The target was an archaeal dinitrogenase iron-molybdenum cofactor biosynthesis domain-containing protein: MTNKVGIPVNGSNVSGPGEGTEIHIFEVENTKYKLVESYENPAIKATSTRGIHMLKSVLSKNVNAIIVSEIGAPGVNFLKNKIKIYYANNMNENEAMEFYINSKLEEITVATHESPHHDGNTHKL

The starting binder was a nanobody (VHH): QVQLVESGGGLVQAGGSLRLSCAASGRTSGIAAMGWFRQAPGKEREFVAVVSRAGLIIDYAHSVKGRFTISRDNAKNTVYLQMNSLKPEDTAVYYCAVALYYVSRDYFDYWGQGTQVTVSS

Structure prediction before any mutation:
């Protein structure tokens, strides 16, 4: 099985599936990684279900995992039992790959986005 | 399109220390690795050290391990090489290098012009 990771990016920053302008595919060998493909995120041109279009595209690249800055319930359910989902908060994609290789990224297994208390900031992560 | 500017080279007595700096400019957001190489007269360029963007992947040549420390400041897009316990064998031109979307000991996309380090006995 090829060890590949898909990342939606805005510039060089990890994004959510529907929000990235490009998708970057990295290949991992032991403790090293390399960008092997970069393509326009199909979600950009979608009128609905933007994140699902991205997820379908990345699955076609035979990735073992994706790294995202956020993902909603539909995306988690779509990927359930297919590939692993990792969370990267406010990271450059190269940083995210380092954390992935060192097993330091949190795996997303629950389809909830935790919001701050109503009295706090309302920014989603 | 990354430009690299090295500084900090010079003459130092054996047992002394120097700190090299290399500032990257241009399209720096794709830089995955920053590293140092050196070349003594009549010898091939050799690997010295490499550090990844988050600092989770660091490697050194055996000959400098324990004496040299690589670090980077991503806000300044700058890599440093702290060289302690210098030996005459460390005399070389030191080159800064960066790699885009790749971390290894042996492949880099952009190189600096080099800075001379001379260690007197």
């Amino acid at each position: 099985m090829t060890n590949k990771v898909g990342i939606p990016v805005n510039g060089s920053n990890v994004s959510g599936p529907g929000e990235g302008t490009e998708i970057h595919i990295f290949e991992v060998e032991n403790t090293k990684y390399k960008l092997v493909e970069s393509y326009e995120n199909p979600a950009i041109k979608a009128t609905s279900t933007r994140g699902i279009h991205m997820l379908k595209s990345v699955l076609s690249k035979n990735v073992n995992a994706i790294i995202v800055s956020e993902i909603g319930a539909p995306g988690v359910n779509f990927l359930k039992n297919k590939i692993k989902i990792y969370y990267a908060n406010n990271m450059n994609e190269n940083e995210a790959m380092e954390f992935y290789i060192n097993s330091k990224l949190e795996e997303i297994t629950v389809a909830t986005h935790e919001s701050p208390h109503h009295d706090g900031n309302t920014h989603k992560l | 399109q990354v430009q690299l500017v090295e500084s900090g080279g010079g003459l130092v007595q054996a047992g002394g220390s120097l700190r090299l700096s290399c500032a990257a400019s241009g399209r720096t957001s794709g830089i995955a690795a920053m590293g140092w190489f050196r070349q003594a007269p009549g010898k091939e360029r050799e690997f010295v050290a490499v550090v990844s963007r988050a600092g989770l992947i660091i490697d050194y040549a055996h000959s400098v391990k324990g004496r040299f420390t690589i670090s980077r400041d991503n806000a300044k897009n700058t890599v440093y090489l702290q060289m302690n316990s210098l030996k005459p064998e460390d005399t070389a031109v030191y080159y800064c290098a960066v790699a885009l979307y790749y971390v290894s000991r042996d492949y880099f996309d952009y190189w600096g012009q080099g800075t001379q380090v001379t260690v007197s006995s």

Residues are numbered sequentially along each chain, not by an antibody scheme. The site combined a helical face of the target (E93, N94, E95, E98, F99, N102), a strand region (H24, F26, K32 to L35) and the loop residues S12, T31, N92 and K104. The binder's CDR1 lay by target S12, N92 and N94, CDR2 gathered around target E98, and CDR3 ran along the strands.

All structures and effects described here came from comparing computational predictions, and none was measured. Each step made one or more replacements in the template, the best design up to that point, and was judged against it.

The first step, G30Y in CDR1, increased predicted affinity. Glycine had offered only a backbone hydrogen bond to target N94. Tyrosine kept that bond and laid its ring against target G11 and S12. Binder R53 also gained a salt bridge to target E95, while easing away from N94, and binder S29 lost its hydrogen bond to target S12. The added packing and charge pairing may have outweighed those losses. This design became the template.

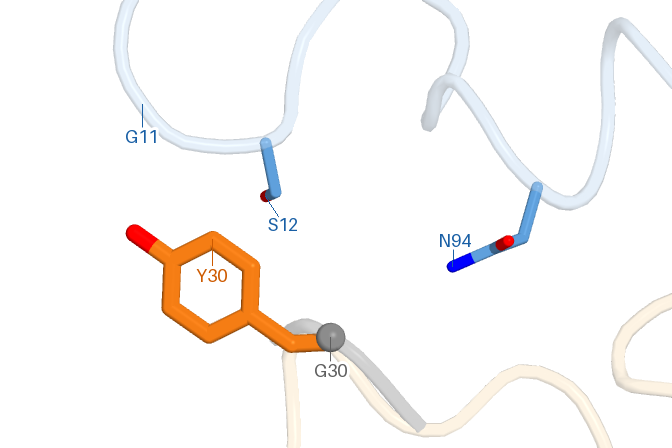
G30Y beside target G11, S12 and N94, with the old side chain in gray, the new one in orange and target residues in blue. The close-ups each come from a single predicted structure, whose polar contacts are dashed; the text goes by what most predictions agree on, which may be fewer bonds.

I31S+A32Y+I57L was predicted to be severely damaging. Binder A32 had rested against target N94, whereas I31 and I57 only grazed the target. The variant could not be placed reliably, so its contacts were unknown. Tyrosine may have been too large for alanine's space, but the three replacements could not be separated.

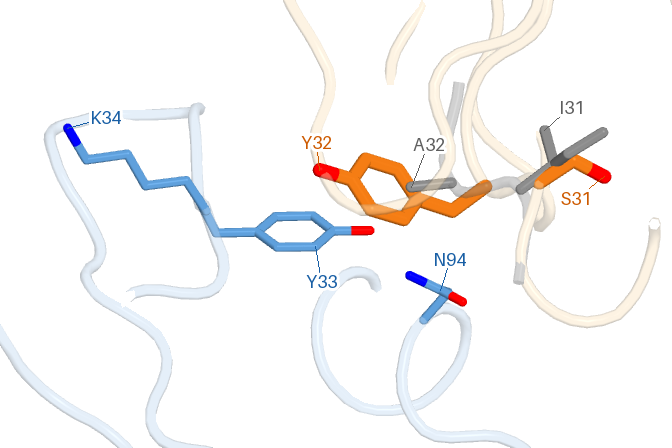
A32Y and I31S near target Y33, K34 and N94.

L56Y, in CDR2, underperformed in silico. Like leucine, tyrosine made a backbone hydrogen bond to target E98 and lay against E98, F99 and K104, and it also reached target N102. Across the interface, however, binder V103 lost its main-chain hydrogen bond with target Y33. The larger ring may have shifted the binder enough to loosen CDR3.

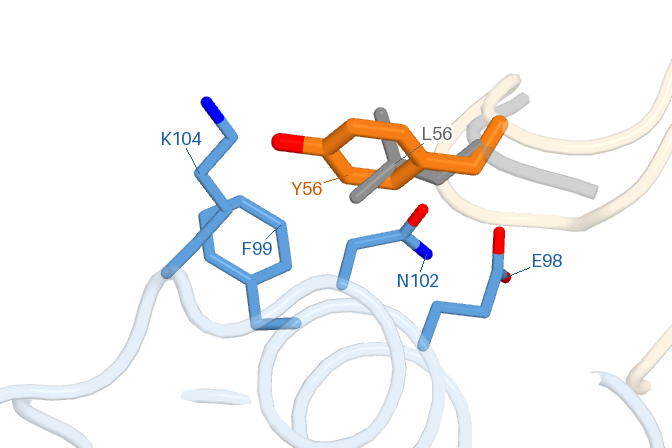
L56Y with target E98, F99, N102 and K104.

Y30S+R53Q+I57L was expected to reduce affinity sharply. Binder S30 hydrogen-bonded to target N94 but gave up the packing on G11 and S12. Neutral Q53 stayed against target N92 and E95 without the salt bridge, and L57 remained peripheral. Elsewhere, binder L56 reached target N102 and L100 gained a backbone bond to target N94, but three links disappeared: binder S29 to target N92, binder Y101 to target H24, and binder V103's main-chain bond to target Y33. The losses were too widespread to assign to one replacement.

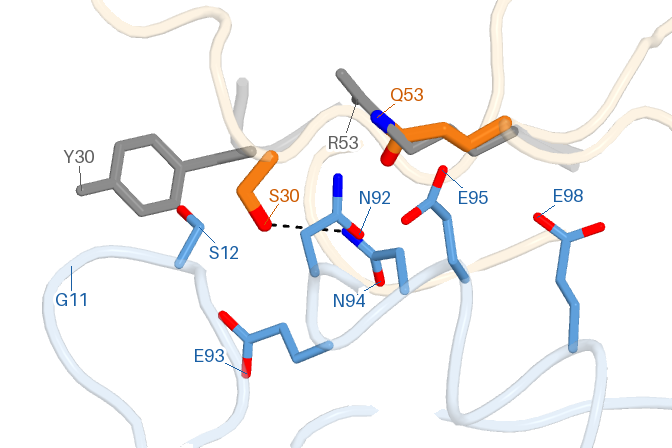
R53Q and Y30S with target G11, S12, N92 to E95 and E98.

With A32I+R53H+V103W, predicted affinity fell steeply, and no dependable binding geometry emerged. The replacements added bulk beside target N94 and Y33 and exchanged the arginine that paired with target E95 for a shorter, mostly neutral ring. Crowding or lost charge could each have contributed.

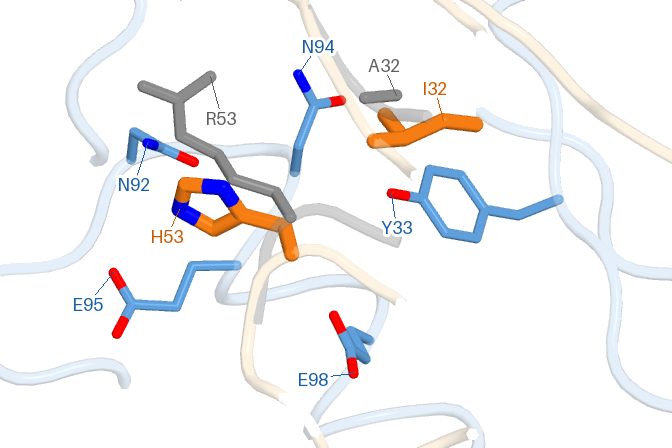
R53H and A32I near target Y33, N92, N94, E95 and E98.

S29A+R53K+L56I also underperformed badly in silico, leaving the binder's position uncertain. In the template, these residues had made backbone hydrogen bonds to target N92 or E98. The changes look mild, but lysine lacks arginine's flat, multi-donor tip, and isoleucine branches closer to the backbone than leucine. Keeping the general charge and hydrophobicity was apparently not enough.

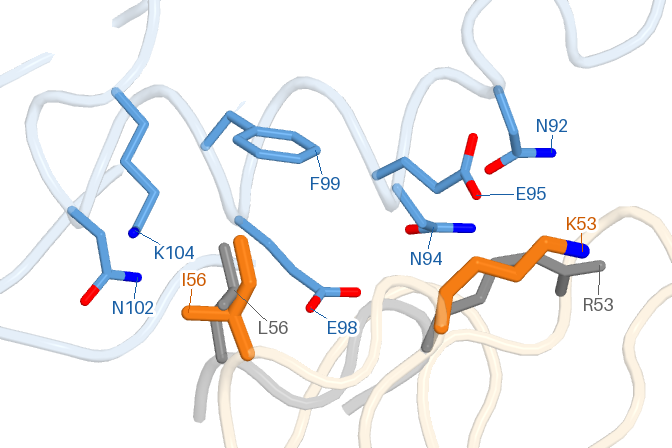
L56I and R53K with target N92, N94, E95, E98, F99, N102 and K104.

Y101K, in CDR3, was predicted to be highly damaging. The tyrosine had covered target H24, F26, L35 and E93 while its main chain hydrogen-bonded with that of L35. With lysine, there was no trustworthy model of the complex. A flexible, charged chain probably could not replace a broad ring on this partly hydrophobic patch, even with target E93 nearby.

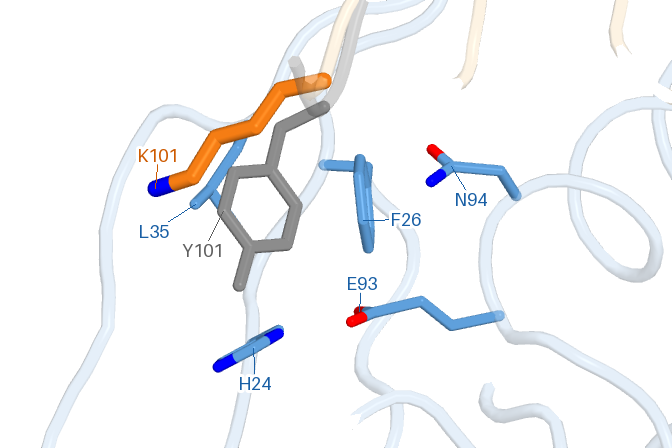
Y101K laid onto the template's pose, with target H24, F26, L35, E93 and N94.

V103Q decreased predicted affinity by a wide margin. Valine had sat against target Y33, and the two backbones had shared a hydrogen bond. The glutamine variant gave no reliable arrangement to inspect. Its long side chain with a polar tip may have fitted poorly at this strand edge.

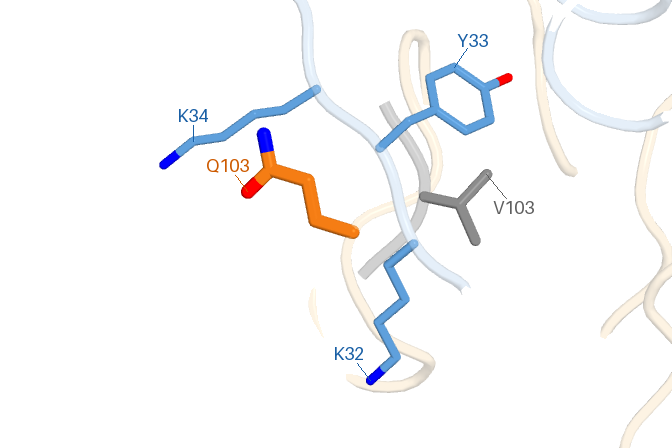
V103Q beside target K32, Y33 and K34.

I31T was expected to reduce affinity greatly, and again the complex was poorly defined. Isoleucine had only brushed target N94, so the contacts did not explain the result. It may instead have supported the shape of CDR1.

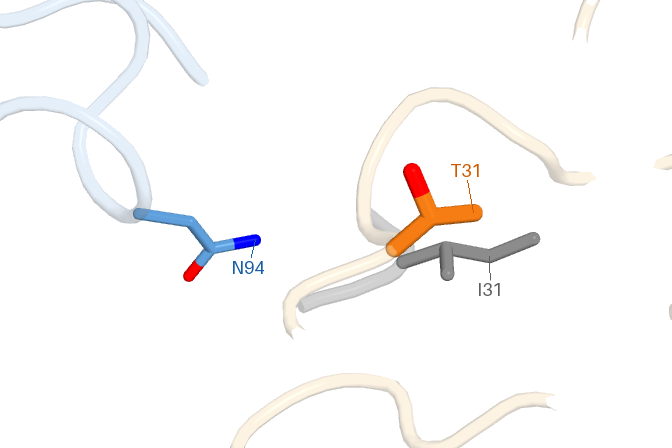
I31T near target N94.

V103L was predicted to be tolerated, leaving affinity about the same. Leucine preserved both the packing against target Y33 and the main-chain bond, although binder Y30 lost touch with target G11. There seemed to be room for a slightly larger hydrophobic residue but no benefit from it, and the template kept valine.

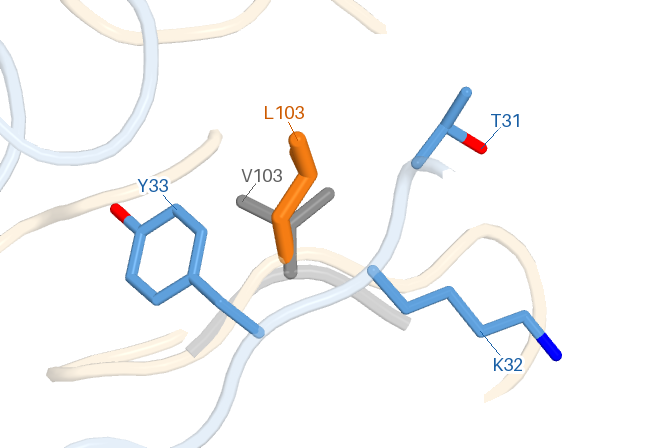
V103L beside target T31, K32 and Y33.

S52T, in CDR2, brought a large decrease in predicted affinity. Serine had nestled against target E98 and hydrogen-bonded to it. Threonine retains the hydroxyl, yet the variant had no convincing docked position. Its extra methyl group may have crowded the loop or turned the hydroxyl away.

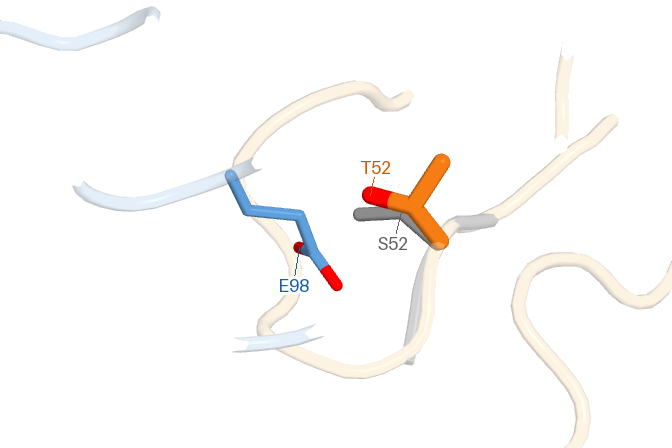
S52T laid onto the template's pose, with target E98.

R53Y was predicted to be strongly damaging, with no settled fit to the target. Arginine had lain along target N92 and E95, paired with the charge of E95 and made a backbone bond to E98. A rigid, neutral ring was probably a poor match for this polar, acidic surface.

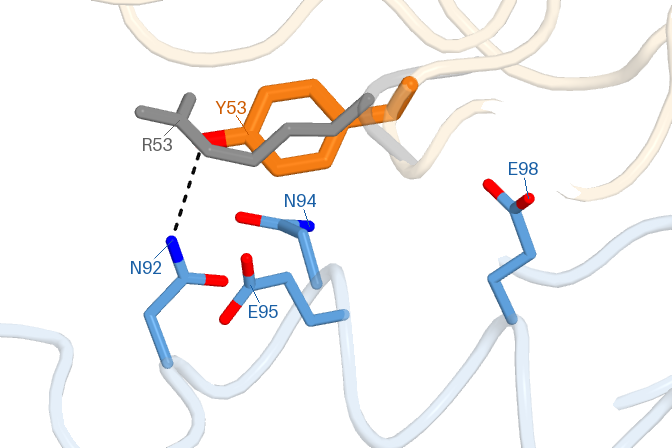
R53Y with target N92, N94, E95 and E98.

A33S+L56Y+V103N outperformed the template in silico. Binder residue 33 had no consistent target contact before or after, and Y56 again added target N102 to leucine's partners. Binder N103 kept the packing and main-chain bond with target Y33, and its side chain added hydrogen bonds to the backbone of target T31 and Y33. Binder S52 lost its packing on target E98, G55 its backbone bond to E98, and Y101 its contact with target F26.

L56Y alone had been unfavorable and had cost the bond to target Y33, which survived here. Asparagine, one carbon shorter than glutamine, may have had the right reach to secure that strand, although its effect was not isolated. All three replacements entered the template.

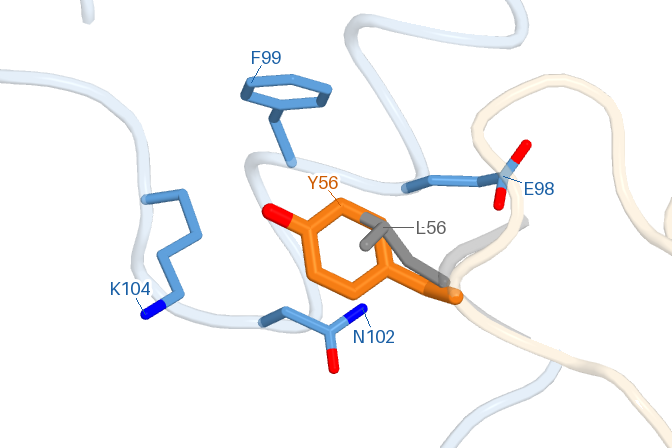
L56Y with target E98, F99, N102 and K104.

R53S sharply decreased predicted affinity and left the binding mode unresolved. In this template, arginine had spread across target N92, N94 and E95 and made its backbone bond to E98, with no salt bridge evident. Serine was presumably too short to cover that surface, suggesting that arginine's shape mattered as well as its charge.

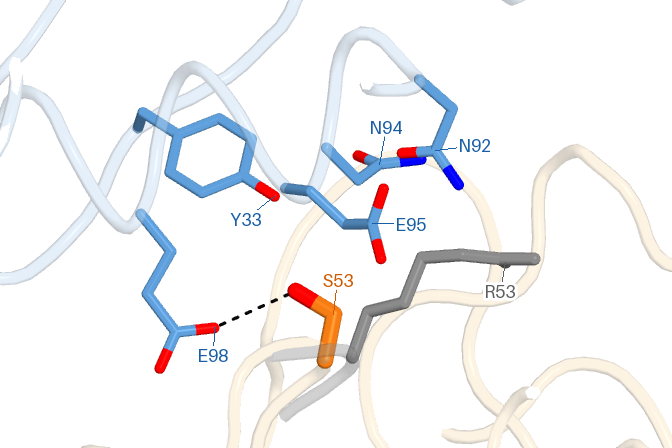
R53S near target Y33, N92, N94, E95 and E98.

S29G+Y56F+Y101R underperformed heavily in silico, and the binder adopted a different pose. Binder G29 lost the backbone bond to target N92. F56 left the helix for target Y87, E106, I108 and T112, with a backbone bond to E106. R101 abandoned target H24, L35 and E93 and merely skimmed N102 and S103. Given the Y101K result, loss of that ring was a plausible but unproven cause.

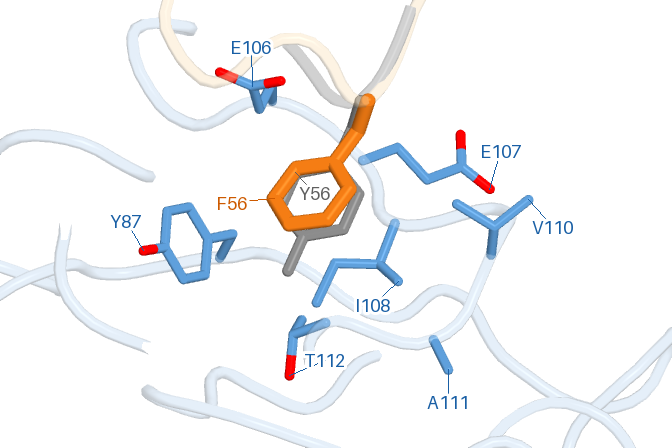
Y56F, with the old binder laid onto the new pose, near target Y87, E106, I108 and T112.

Y30H+Y56S+N103P was expected to reduce affinity drastically, and no credible complex was obtained. Histidine altered the ring by target G11 and S12, and serine removed the ring spanning target E98, F99, N102 and K104. Proline has neither asparagine's side-chain amide nor a backbone NH, so it could have disrupted the bonds to target T31 and Y33. Any of these might have mattered.

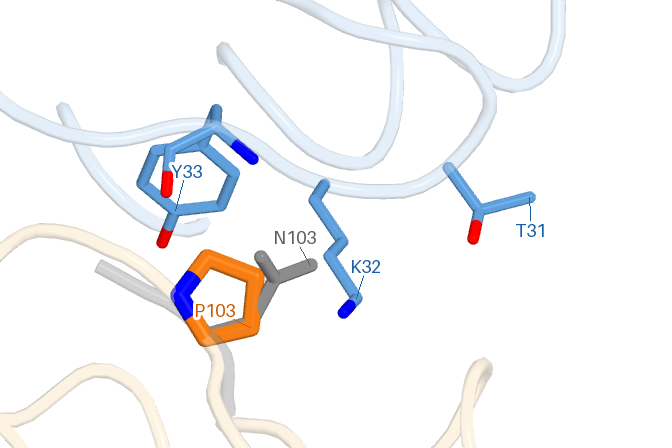
N103P laid onto the template's pose, with target T31, K32 and Y33.

Y30S, on its own, was predicted to be advantageous. Serine gave up the packing against target G11 and S12 but kept the backbone bond to N94, and binder Y101 regained target F26. The ring that had improved on glycine was therefore dispensable in this setting, perhaps because a smaller residue let CDR3 settle better. The earlier drop with Y30S had involved two other replacements and a different template. S30 was carried forward.

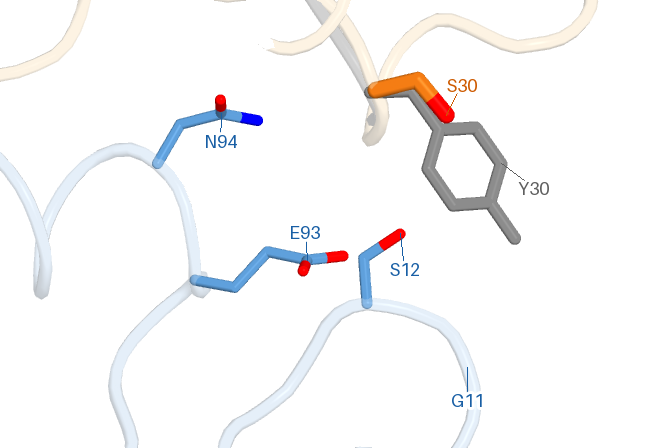
Y30S with target G11, S12, E93 and N94.

A54S, in CDR2, decreased predicted affinity. Alanine had fitted against target E95, E98 and F99, with a backbone bond to E98. Serine added a hydrogen bond to E98 but lost contact with E95, and binder Y56 lost both its backbone bond and its packing with E98. The new hydroxyl seemed to disturb more than it supplied.

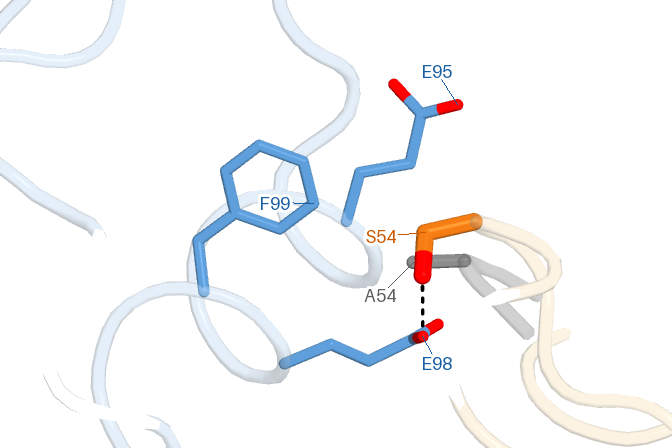
A54S with target E95, E98 and F99.

The best design overall carried G30S+A33S+L56Y+V103N relative to the start, which it far outperformed in silico, with a confidently modelled interface: QVQLVESGGGLVQAGGSLRLSCAASGRTSSIASMGWFRQAPGKEREFVAVVSRAGYIIDYAHSVKGRFTISRDNAKNTVYLQMNSLKPEDTAVYYCAVALYYNSRDYFDYWGQGTQVTVSS

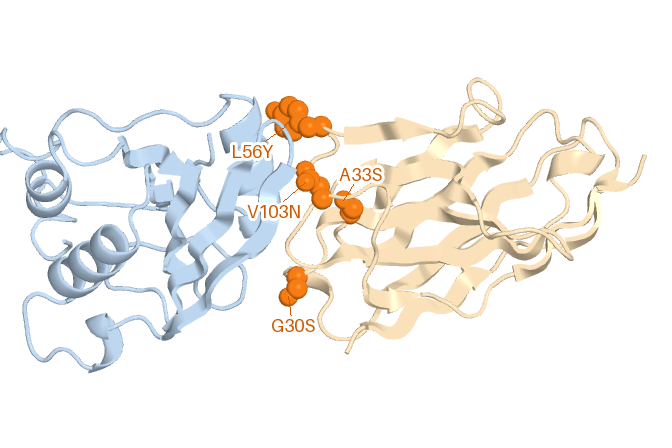
The final complex, with the target in pale blue, the binder in pale orange and side chains that differ from the start as orange spheres.

On this target, the predictions favored a close fit to both the helix and the strand edge. Around target E95, E98 and F99, they favored a small hydroxyl at binder position 52, arginine at 53, alanine at 54 and a large, mostly hydrophobic residue at 56, with backbone hydrogen bonds converging on E98. On the strands, they favored tyrosine at binder position 101 over target H24, F26 and L35, with binder Y102 against target K34. At binder position 103, valine and leucine were comparable, while the best design used asparagine to bond to the target backbone, in combination with S33 and Y56. In CDR1, the favored arrangement kept I31 and A32 and had serines at 29 and 30, holding backbone bonds to target N92 and N94.

The predictions argued against threonine at binder positions 31 or 52, tyrosine or serine at 53, serine at 54, lysine at 101 and glutamine at 103. They also gave reason to avoid any added contact that came at the expense of the backbone bonds to target E98 or Y33.